Q: The target is a bacterial OmpH family outer membrane protein: MEVSTLKLLKTLVVATALTLAAPFSLAQAAEVKIGYVSVAEILKSAPQAEAASKRLEKEFAPRQRGLVEAQKKLRQSEEKLSKDSAVMGESQRRSLEGDIRNQARELKRTSDEFREDFNMRRNEELGKFQKEVLEVINGVAKEEGFDLIVNDGATLYVSPQVDVTKKVLGRLTSK

The starting binder is a nanobody: EVQLVESGGGVVQPGGSLRLSCVASRIDFLLFPRAWYRQTPGNQRDWLATIKALQIEKYADSVKGRFTVSRDNAKNTVYLQMNSLRPEDTALYYCRDRHNDYWGQGTLVTVSS

Co-folded model of the target and the binder:
Amino acid sequence: MEVSTLKLLKTLVVATALTLAAPFSLAQAAEVKIGYVSVAEILKSAPQAEAASKRLEKEFAPRQRGLVEAQKKLRQSEEKLSKDSAVMGESQRRSLEGDIRNQARELKRTSDEFREDFNMRRNEELGKFQKEVLEVINGVAKEEGFDLIVNDGATLYVSPQVDVTKKVLGRLTSK
Amino acid sequence: EVQLVESGGGVVQPGGSLRLSCVASRIDFLLFPRAWYRQTPGNQRDWLATIKALQIEKYADSVKGRFTVSRDNAKNTVYLQMNSLRPEDTALYYCRDRHNDYWGQGTLVTVSS
Repeated sequence: MEVSTLKLLKTLVVATALTLAAPFSLAQAAEVKIGYVSVAEILKSAPQAEAASKRLEKEFAPRQRGLVEAQKKLRQSEEKLSKDSAVMGESQRRSLEGDIRNQARELKRTSDEFREDFNMRRNEELGKFQKEVLEVINGVAKEEGFDLIVNDGATLYVSPQVDVTKKVLGRLTSK
Repeated sequence: EVQLVESGGGVVQPGGSLRLSCVASRIDFLLFPRAWYRQTPGNQRDWLATIKALQIEKYADSVKGRFTVSRDNAKNTVYLQMNSLRPEDTALYYCRDRHNDYWGQGTLVTVSS
């Protein structure tokens, strides 16, 4: 009878110890790791963004020079009318006024087209760059065990431990 | 051909703020780099900041963290926000179109008590 009572006491002590371990496991399972990235700093610093900017400048430079020259031509025609109208024949003056109207209309049309084309190409280059940045961010998130990465938006404070901007930029720079 | 007009200069106390504007007064597409410079008497113009396509912003070390460059393409305007101004920021401030090498006439900023 005493041996049976002693076995019950030993069993009760072991069972109590096991139940105390369970609460610690549940508390650890609720932890979430949040990271931060400054997309604005990446845009300022990444060589891919600089390369895209230079491609756009090179692609559109000839068209911009054409617009500047067309503006110069229009201005020269307007100056000729202003300075020489009193000594022109009526037919010559009317022809110059027609030329000025046509030059102004064409300049506006080509300027509007240039702006539209540049904005389209800029958005295309930005989209390609943003996709590349997102791929790098996802890689960092998997390596570091982040559950969420936020950008500049509503962030008021960021500790250096959660700020992965430099790591992301380093990966972009090494590609 | 292209005319750039700076504005927003004035007199401000140390620690104050000013916002400079650079407006293209003729057909000029603020799609290309724009830069801000400043000049004190007897010195060359010092580069301060550049804004490029894709909102790339570059700053001289002397103004980094205090000055911010931005643009509004709909208004053909580039801005320079200057915060925490110091007496050594007193200068004539210029906007430049580096692609076509055009300069504005400048706007004076004076930082003094």

Where do they meet?

A: The structures and binding effects described here are all predicted rather than measured. The site is helical. CDR1 lies against target Gln64, Gln71, Phe114 and Phe118, while CDR2 reaches target Lys44, Ala49, Glu50 and Leu126. Numbering is sequential along each chain, with no antibody scheme.

Q: What do Phe29Tyr, Pro33Lys and Lys52Arg do for the binder?

A: The modelled interaction gets stronger, making this the incumbent, the design that further mutations build on. Where Phe29 grazed target Gln64, Tyr29 rests against Gln64, Leu67, Val68 and Phe114. Arg52 keeps the salt bridge to target Glu50 and also pairs with target Glu57, plausibly thanks to its broader charged group. Lys33 touches that glutamate less than proline did. No single mutation can be credited.

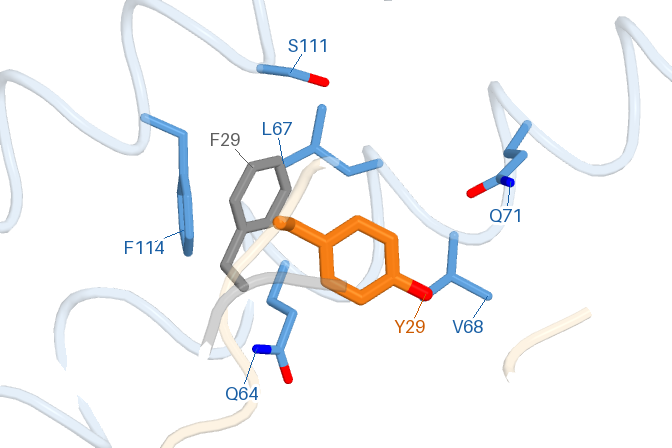
Phe29Tyr near target Gln64, Leu67, Val68 and Phe114, with the old side chain gray, the new orange and target residues blue. These views use one predicted model apiece and draw its polar contacts as dashes; the discussion ignores those that don't recur across predictions.

Q: And Gln55Gly, Ile56Val and Asn100Phe?

A: They make the modelled interaction much stronger, and all are kept. Phe100 replaces a hydrogen bond to target Gln64 with packing against Gln64 and Arg65. Val56 trades target Leu43 for Glu50, and position 55 stays peripheral. Binder Asp28 now meets target Arg115 through a salt bridge instead of a backbone hydrogen bond. Added burial and charge pairing may both contribute.

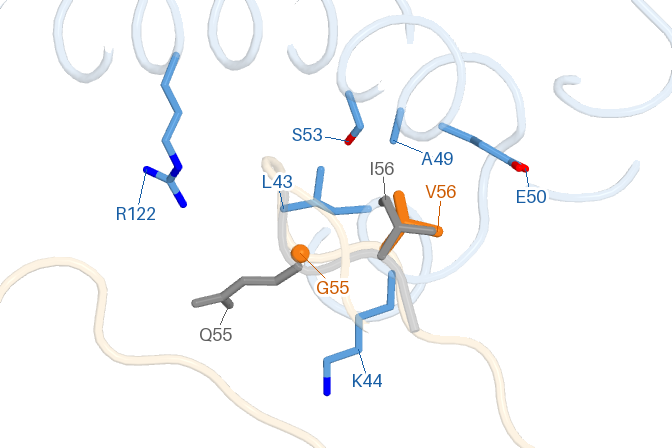
Ile56Val and Gln55Gly near target Leu43, Lys44, Ala49 and Glu50.

Q: What about Tyr29Arg, Phe32Glu and Phe100Trp?

A: The modelled interaction weakens, so the incumbent stays. Arg29 loses target Leu67 and Val68, and Glu32 abandons a patch including target Phe60, Phe114 and Phe118. Charged groups probably suit these greasy surfaces poorly. Trp100 retains target Arg65 but not Gln64.

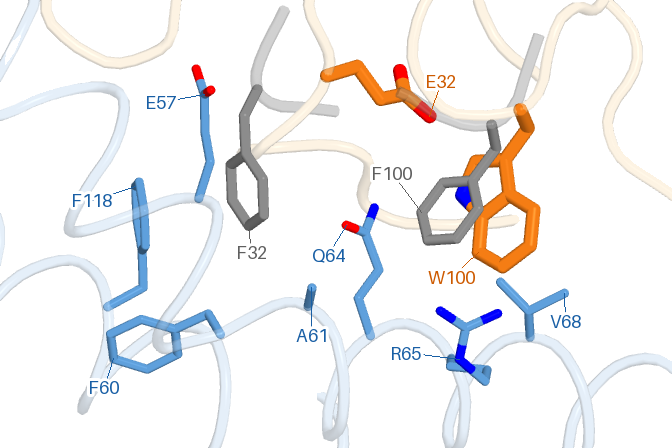
Phe100Trp and Phe32Glu with target Phe60, Gln64, Arg65 and Phe118.

Q: How do Phe32Leu, Ala53Gly and Leu54Val fare?

A: This step gives a weaker modelled interaction and is dropped. Leu32 keeps only target Phe118. Gly53 loses alanine's packing on target Ser53 and Glu57, along with its backbone hydrogen bond. Val54 shifts from target Ala52 and Leu56 toward Leu43 and Ala49. The smaller side chains may fill the site less well.

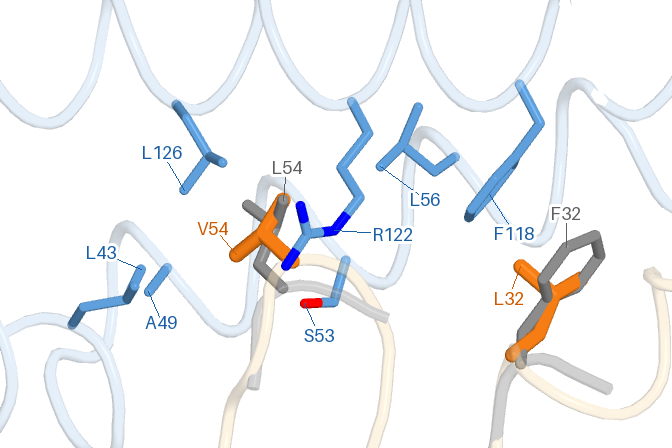
Leu54Val and Phe32Leu with target Ala49, Leu56, Phe118 and Leu126.

Q: What follows from Lys33Asn, Arg52Asn and Gly55Gln?

A: The modelled interaction is weaker than the incumbent's. Asn52 hydrogen-bonds to target Glu50 and Ser53, but arginine's salt bridges to target Glu50 and Glu57 are gone. Binder positions 33 and 55 remain marginal, so the lost charge pairing is a likely cause.

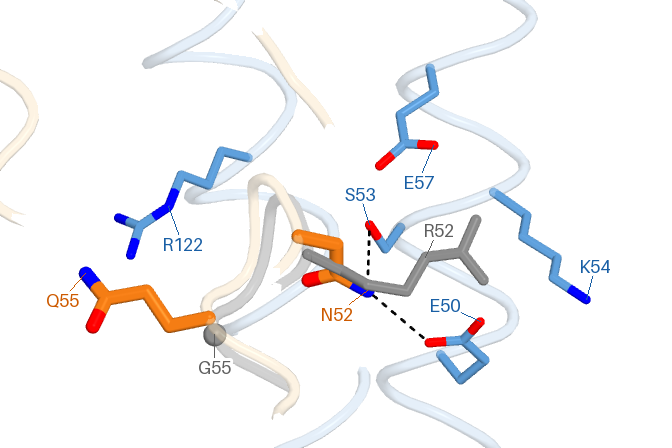
Arg52Asn and Gly55Gln with target Glu50, Ser53 and Glu57.

Q: And Phe32Trp, Leu54Lys and Val56Tyr?

A: The modelled interaction becomes far weaker. The variant cannot be placed reliably, so there are no new contacts to interpret. Lysine may be unwelcome where Leu54 lay against target Ala52, Leu56 and Leu126, and the larger rings may crowd the site.

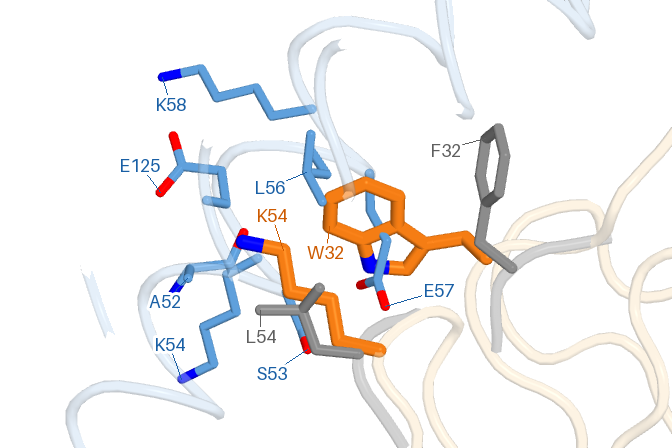
Leu54Lys and Phe32Trp laid onto the incumbent's pose, near target Ala52, Leu56 and Glu57.

Q: What do Tyr29Glu, Lys33Tyr and Leu54Val do?

A: They weaken the modelled interaction sharply. Glu29 keeps target Leu67 but loses Val68, and neighboring binder Asp28 loses its salt bridge to target Arg115. Val54 holds its backbone hydrogen bond to target Ser53 but no longer packs against Leu56 or Leu126, suggesting that leucine's reach matters. Tyr33, like lysine, only brushes target Glu57.

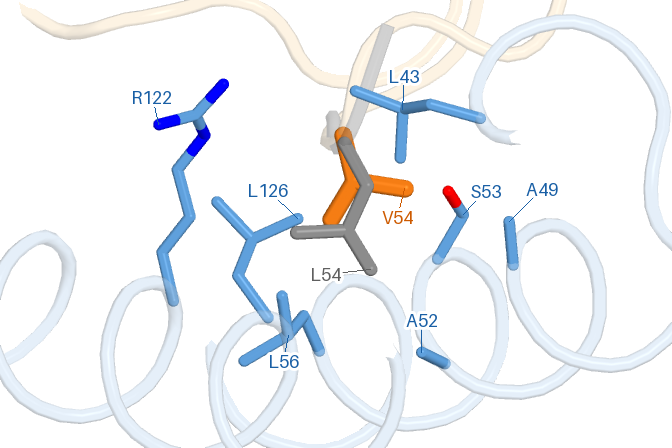
Leu54Val among target Ala49, Ser53, Leu56 and Leu126.

Q: How about Leu31Thr, Leu54Phe and Glu57Gly?

A: A much weaker modelled interaction results. Binder Glu57 held target Lys44 through packing, a salt bridge and a hydrogen bond between backbones, and glycine keeps none of these. Phe54 packs broadly, adding target Ala49 and Glu125 but losing Leu56, while Thr31 stays marginal. Releasing target Lys44 may outweigh anything the ring offers.

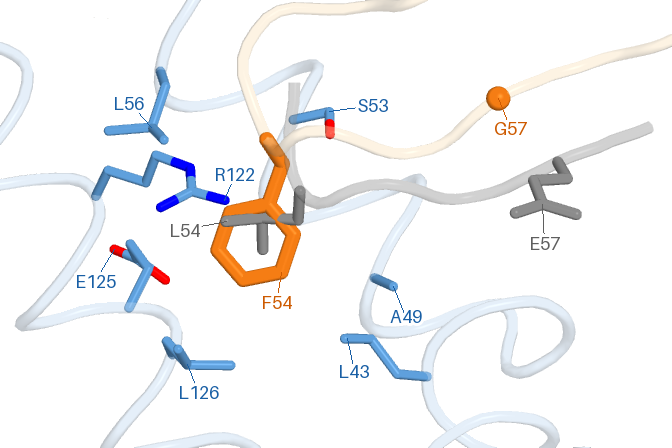
Leu54Phe and Glu57Gly with target Ala49, Arg122, Glu125 and Leu126.

Q: And Phe32Tyr, Leu54Glu and Glu57Leu?

A: The modelled interaction gets far weaker, and the incumbent stands. With no trustworthy arrangement predicted, explanations are tentative: Glu54 would bring charge into a largely nonpolar pocket, and Leu57 cannot form a salt bridge with target Lys44.

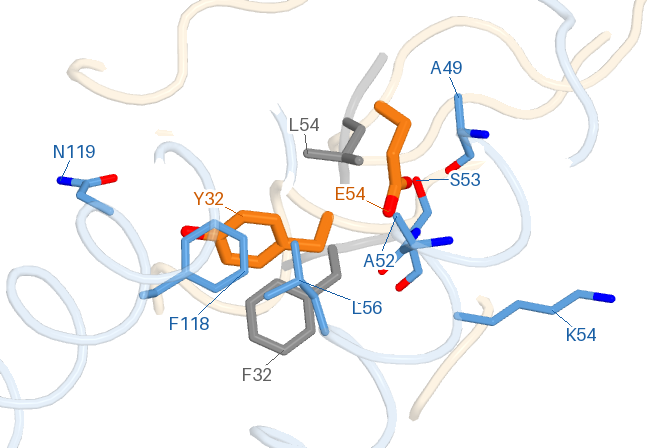
Leu54Glu and Phe32Tyr laid onto the incumbent's pose, near target Ala52, Leu56 and Phe118.

Q: What happens with Leu31Phe, Phe32Pro and Tyr102Arg?

A: The modelled interaction strengthens, and this becomes the incumbent. The mutated residues' contacts do not explain it: Phe31 and Arg102 go from glancing contacts to nothing steady, and Pro32 keeps only target Gln64 and Phe118. Elsewhere, binder Lys33 and Arg52 gain packing on target Glu57, and binder Val2 on target Gln71, although binder Phe100 leaves target Gln64 and Arg65. Proline may favorably reshape or stiffen the loop.

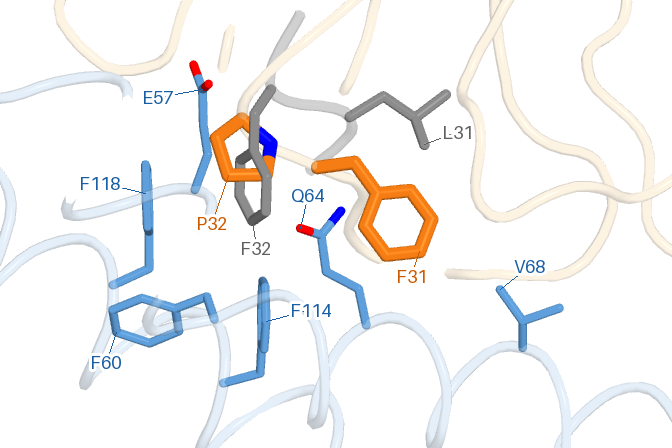
Phe32Pro and Leu31Phe with target Phe60, Gln64, Phe114 and Phe118.

Q: What about Tyr29Asp, Phe31Thr and Arg98Tyr?

A: These weaken the modelled interaction and are discarded. Asp29 loses tyrosine's contact with target Phe114, again suggesting that charge is a poor substitute for a ring here. Thr31 gains a hydrogen bond to target Gln64, but binder Pro32 slips off that residue. Position 98 has little contact before or after.

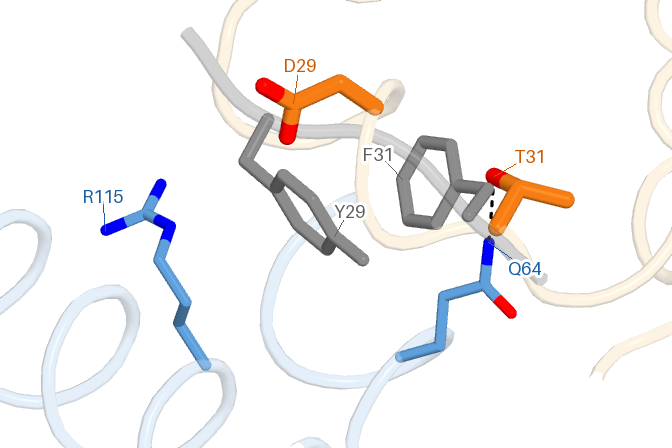
Tyr29Asp and Phe31Thr near target Gln64 and Arg115, with the old binder laid onto the new pose.

Q: And Phe31Asp, Ala53Tyr and Asp101Gln?

A: The modelled interaction is much weaker. Ala53 nestled against target Ser53, Leu56, Glu57 and Phe118, with backbone hydrogen bonds to target Glu57 and Arg122. Tyrosine, perhaps too bulky, merely leans on Phe118 and Arg122. Gln101 loses aspartate's salt bridge to target Lys72, and Asp31 only skims target Gln64.

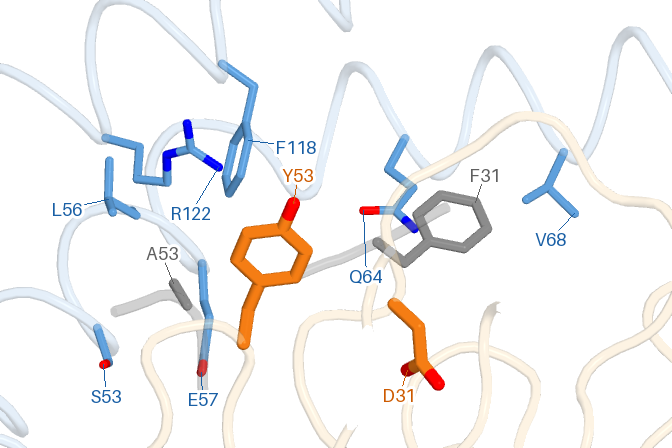
Ala53Tyr and Phe31Asp with target Ser53, Gln64, Phe118 and Arg122.

Q: How do Gly55Asn, Glu57His and Asp101Ser compare?

A: They leave the modelled interaction far weaker. His57 still lies against target Lys44, but without the salt bridge or backbone hydrogen bond, and Ser101 releases target Lys72. Asn55 has no stable contact, where glycine had little. The missing acidic partners for these lysines probably matter most.

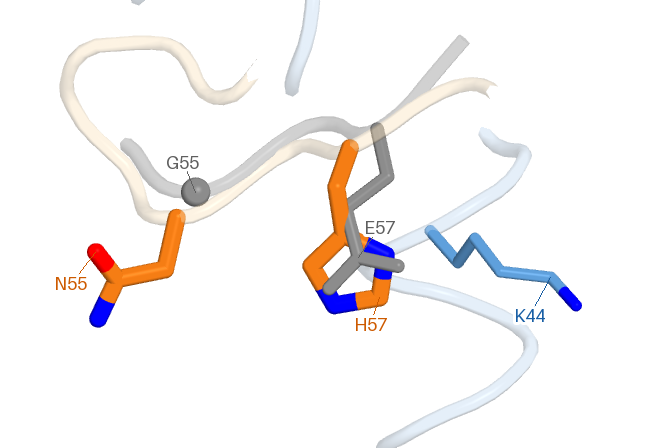
Glu57His and Gly55Asn with target Lys44.

Q: What do Phe31Leu, Arg52Glu and Leu54Ala give?

A: A far weaker modelled interaction, with no dependable placement on the target. Glu52 would presumably be repelled by target Glu50 and Glu57, which arginine paired with, and Ala54 would leave much of leucine's pocket empty.

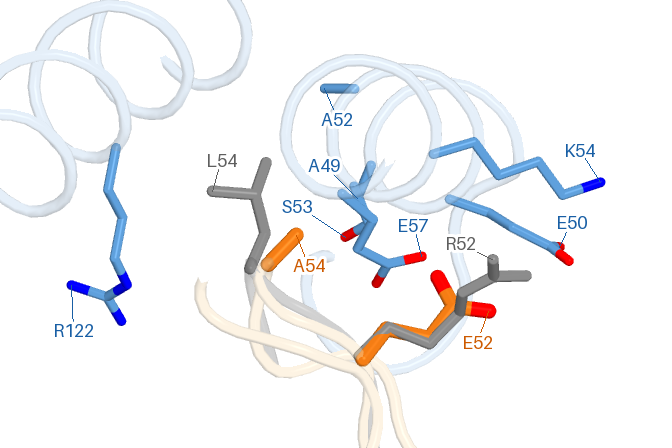
Leu54Ala and Arg52Glu laid onto the incumbent's pose, near target Ala49, Glu50 and Glu57.

Q: And Phe31Leu, Val56Ser and His99Val?

A: The modelled interaction is essentially unchanged, so the incumbent remains. Unlike Phe31, Leu31 packs widely, including against target Phe60, Phe114 and Phe118. However, Ser56 loses target Lys44 and Ala49, and Val99 loses target Gln64 and Arg65. The gains and losses may cancel.

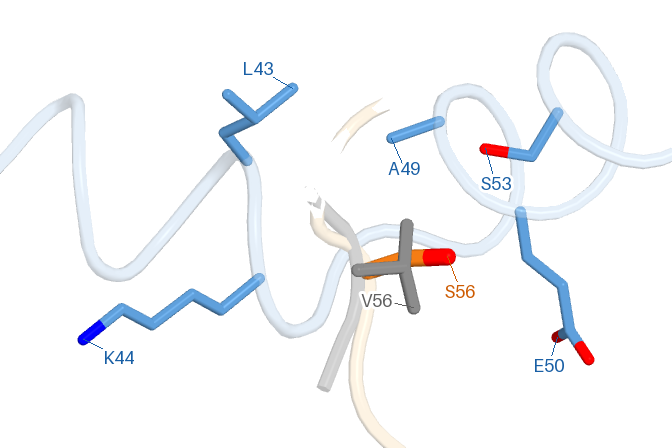
Val56Ser near target Lys44, Ala49 and Glu50.

Q: Which design is best overall?

A: The one carrying Phe29Tyr, Leu31Phe, Phe32Pro, Pro33Lys, Lys52Arg, Gln55Gly, Ile56Val, Asn100Phe and Tyr102Arg. Its modelled interaction is much stronger than the starting design's, and its interface is confidently predicted. Its sequence is: EVQLVESGGGVVQPGGSLRLSCVASRIDYLFPKRAWYRQTPGNQRDWLATIRALGVEKYADSVKGRFTVSRDNAKNTVYLQMNSLRPEDTALYYCRDRHFDRWGQGTLVTVSS

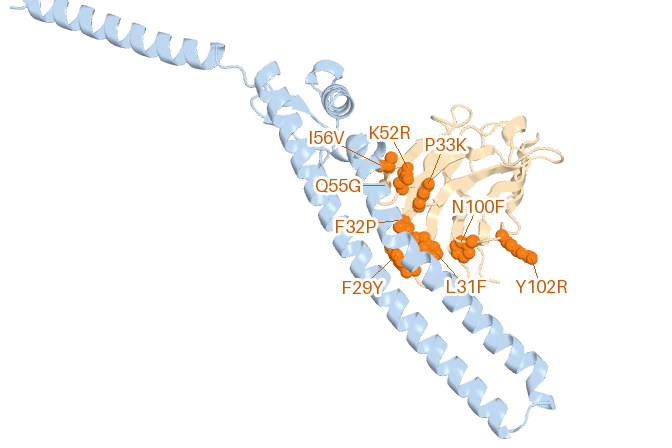
The final complex, with the target pale blue, the binder pale orange and side chains that differ from the start as orange spheres.

Q: What does this target want from a binder?

A: Because the mutations come in groups, each preference is an inference. The predictions favor a closely fitted CDR2: arginine at 52 for target Glu50 and Glu57, a small alanine at 53, and leucine at 54 against target Ala52, Leu56 and Leu126. They also favor acidic residues at binder positions 57 and 101, facing target Lys44 and Lys72, and aromatic rings at 29 and 100, near target Phe114 and Val68. Binder position 32 need not be aromatic, since proline serves in the best design.

The predictions disfavor removing or reversing those paired charges, putting charge at binder positions 29 or 54, and resizing residues 53 or 54. Every step that replaces Leu54 weakens the modelled interaction, whether the substitute is smaller, larger or charged.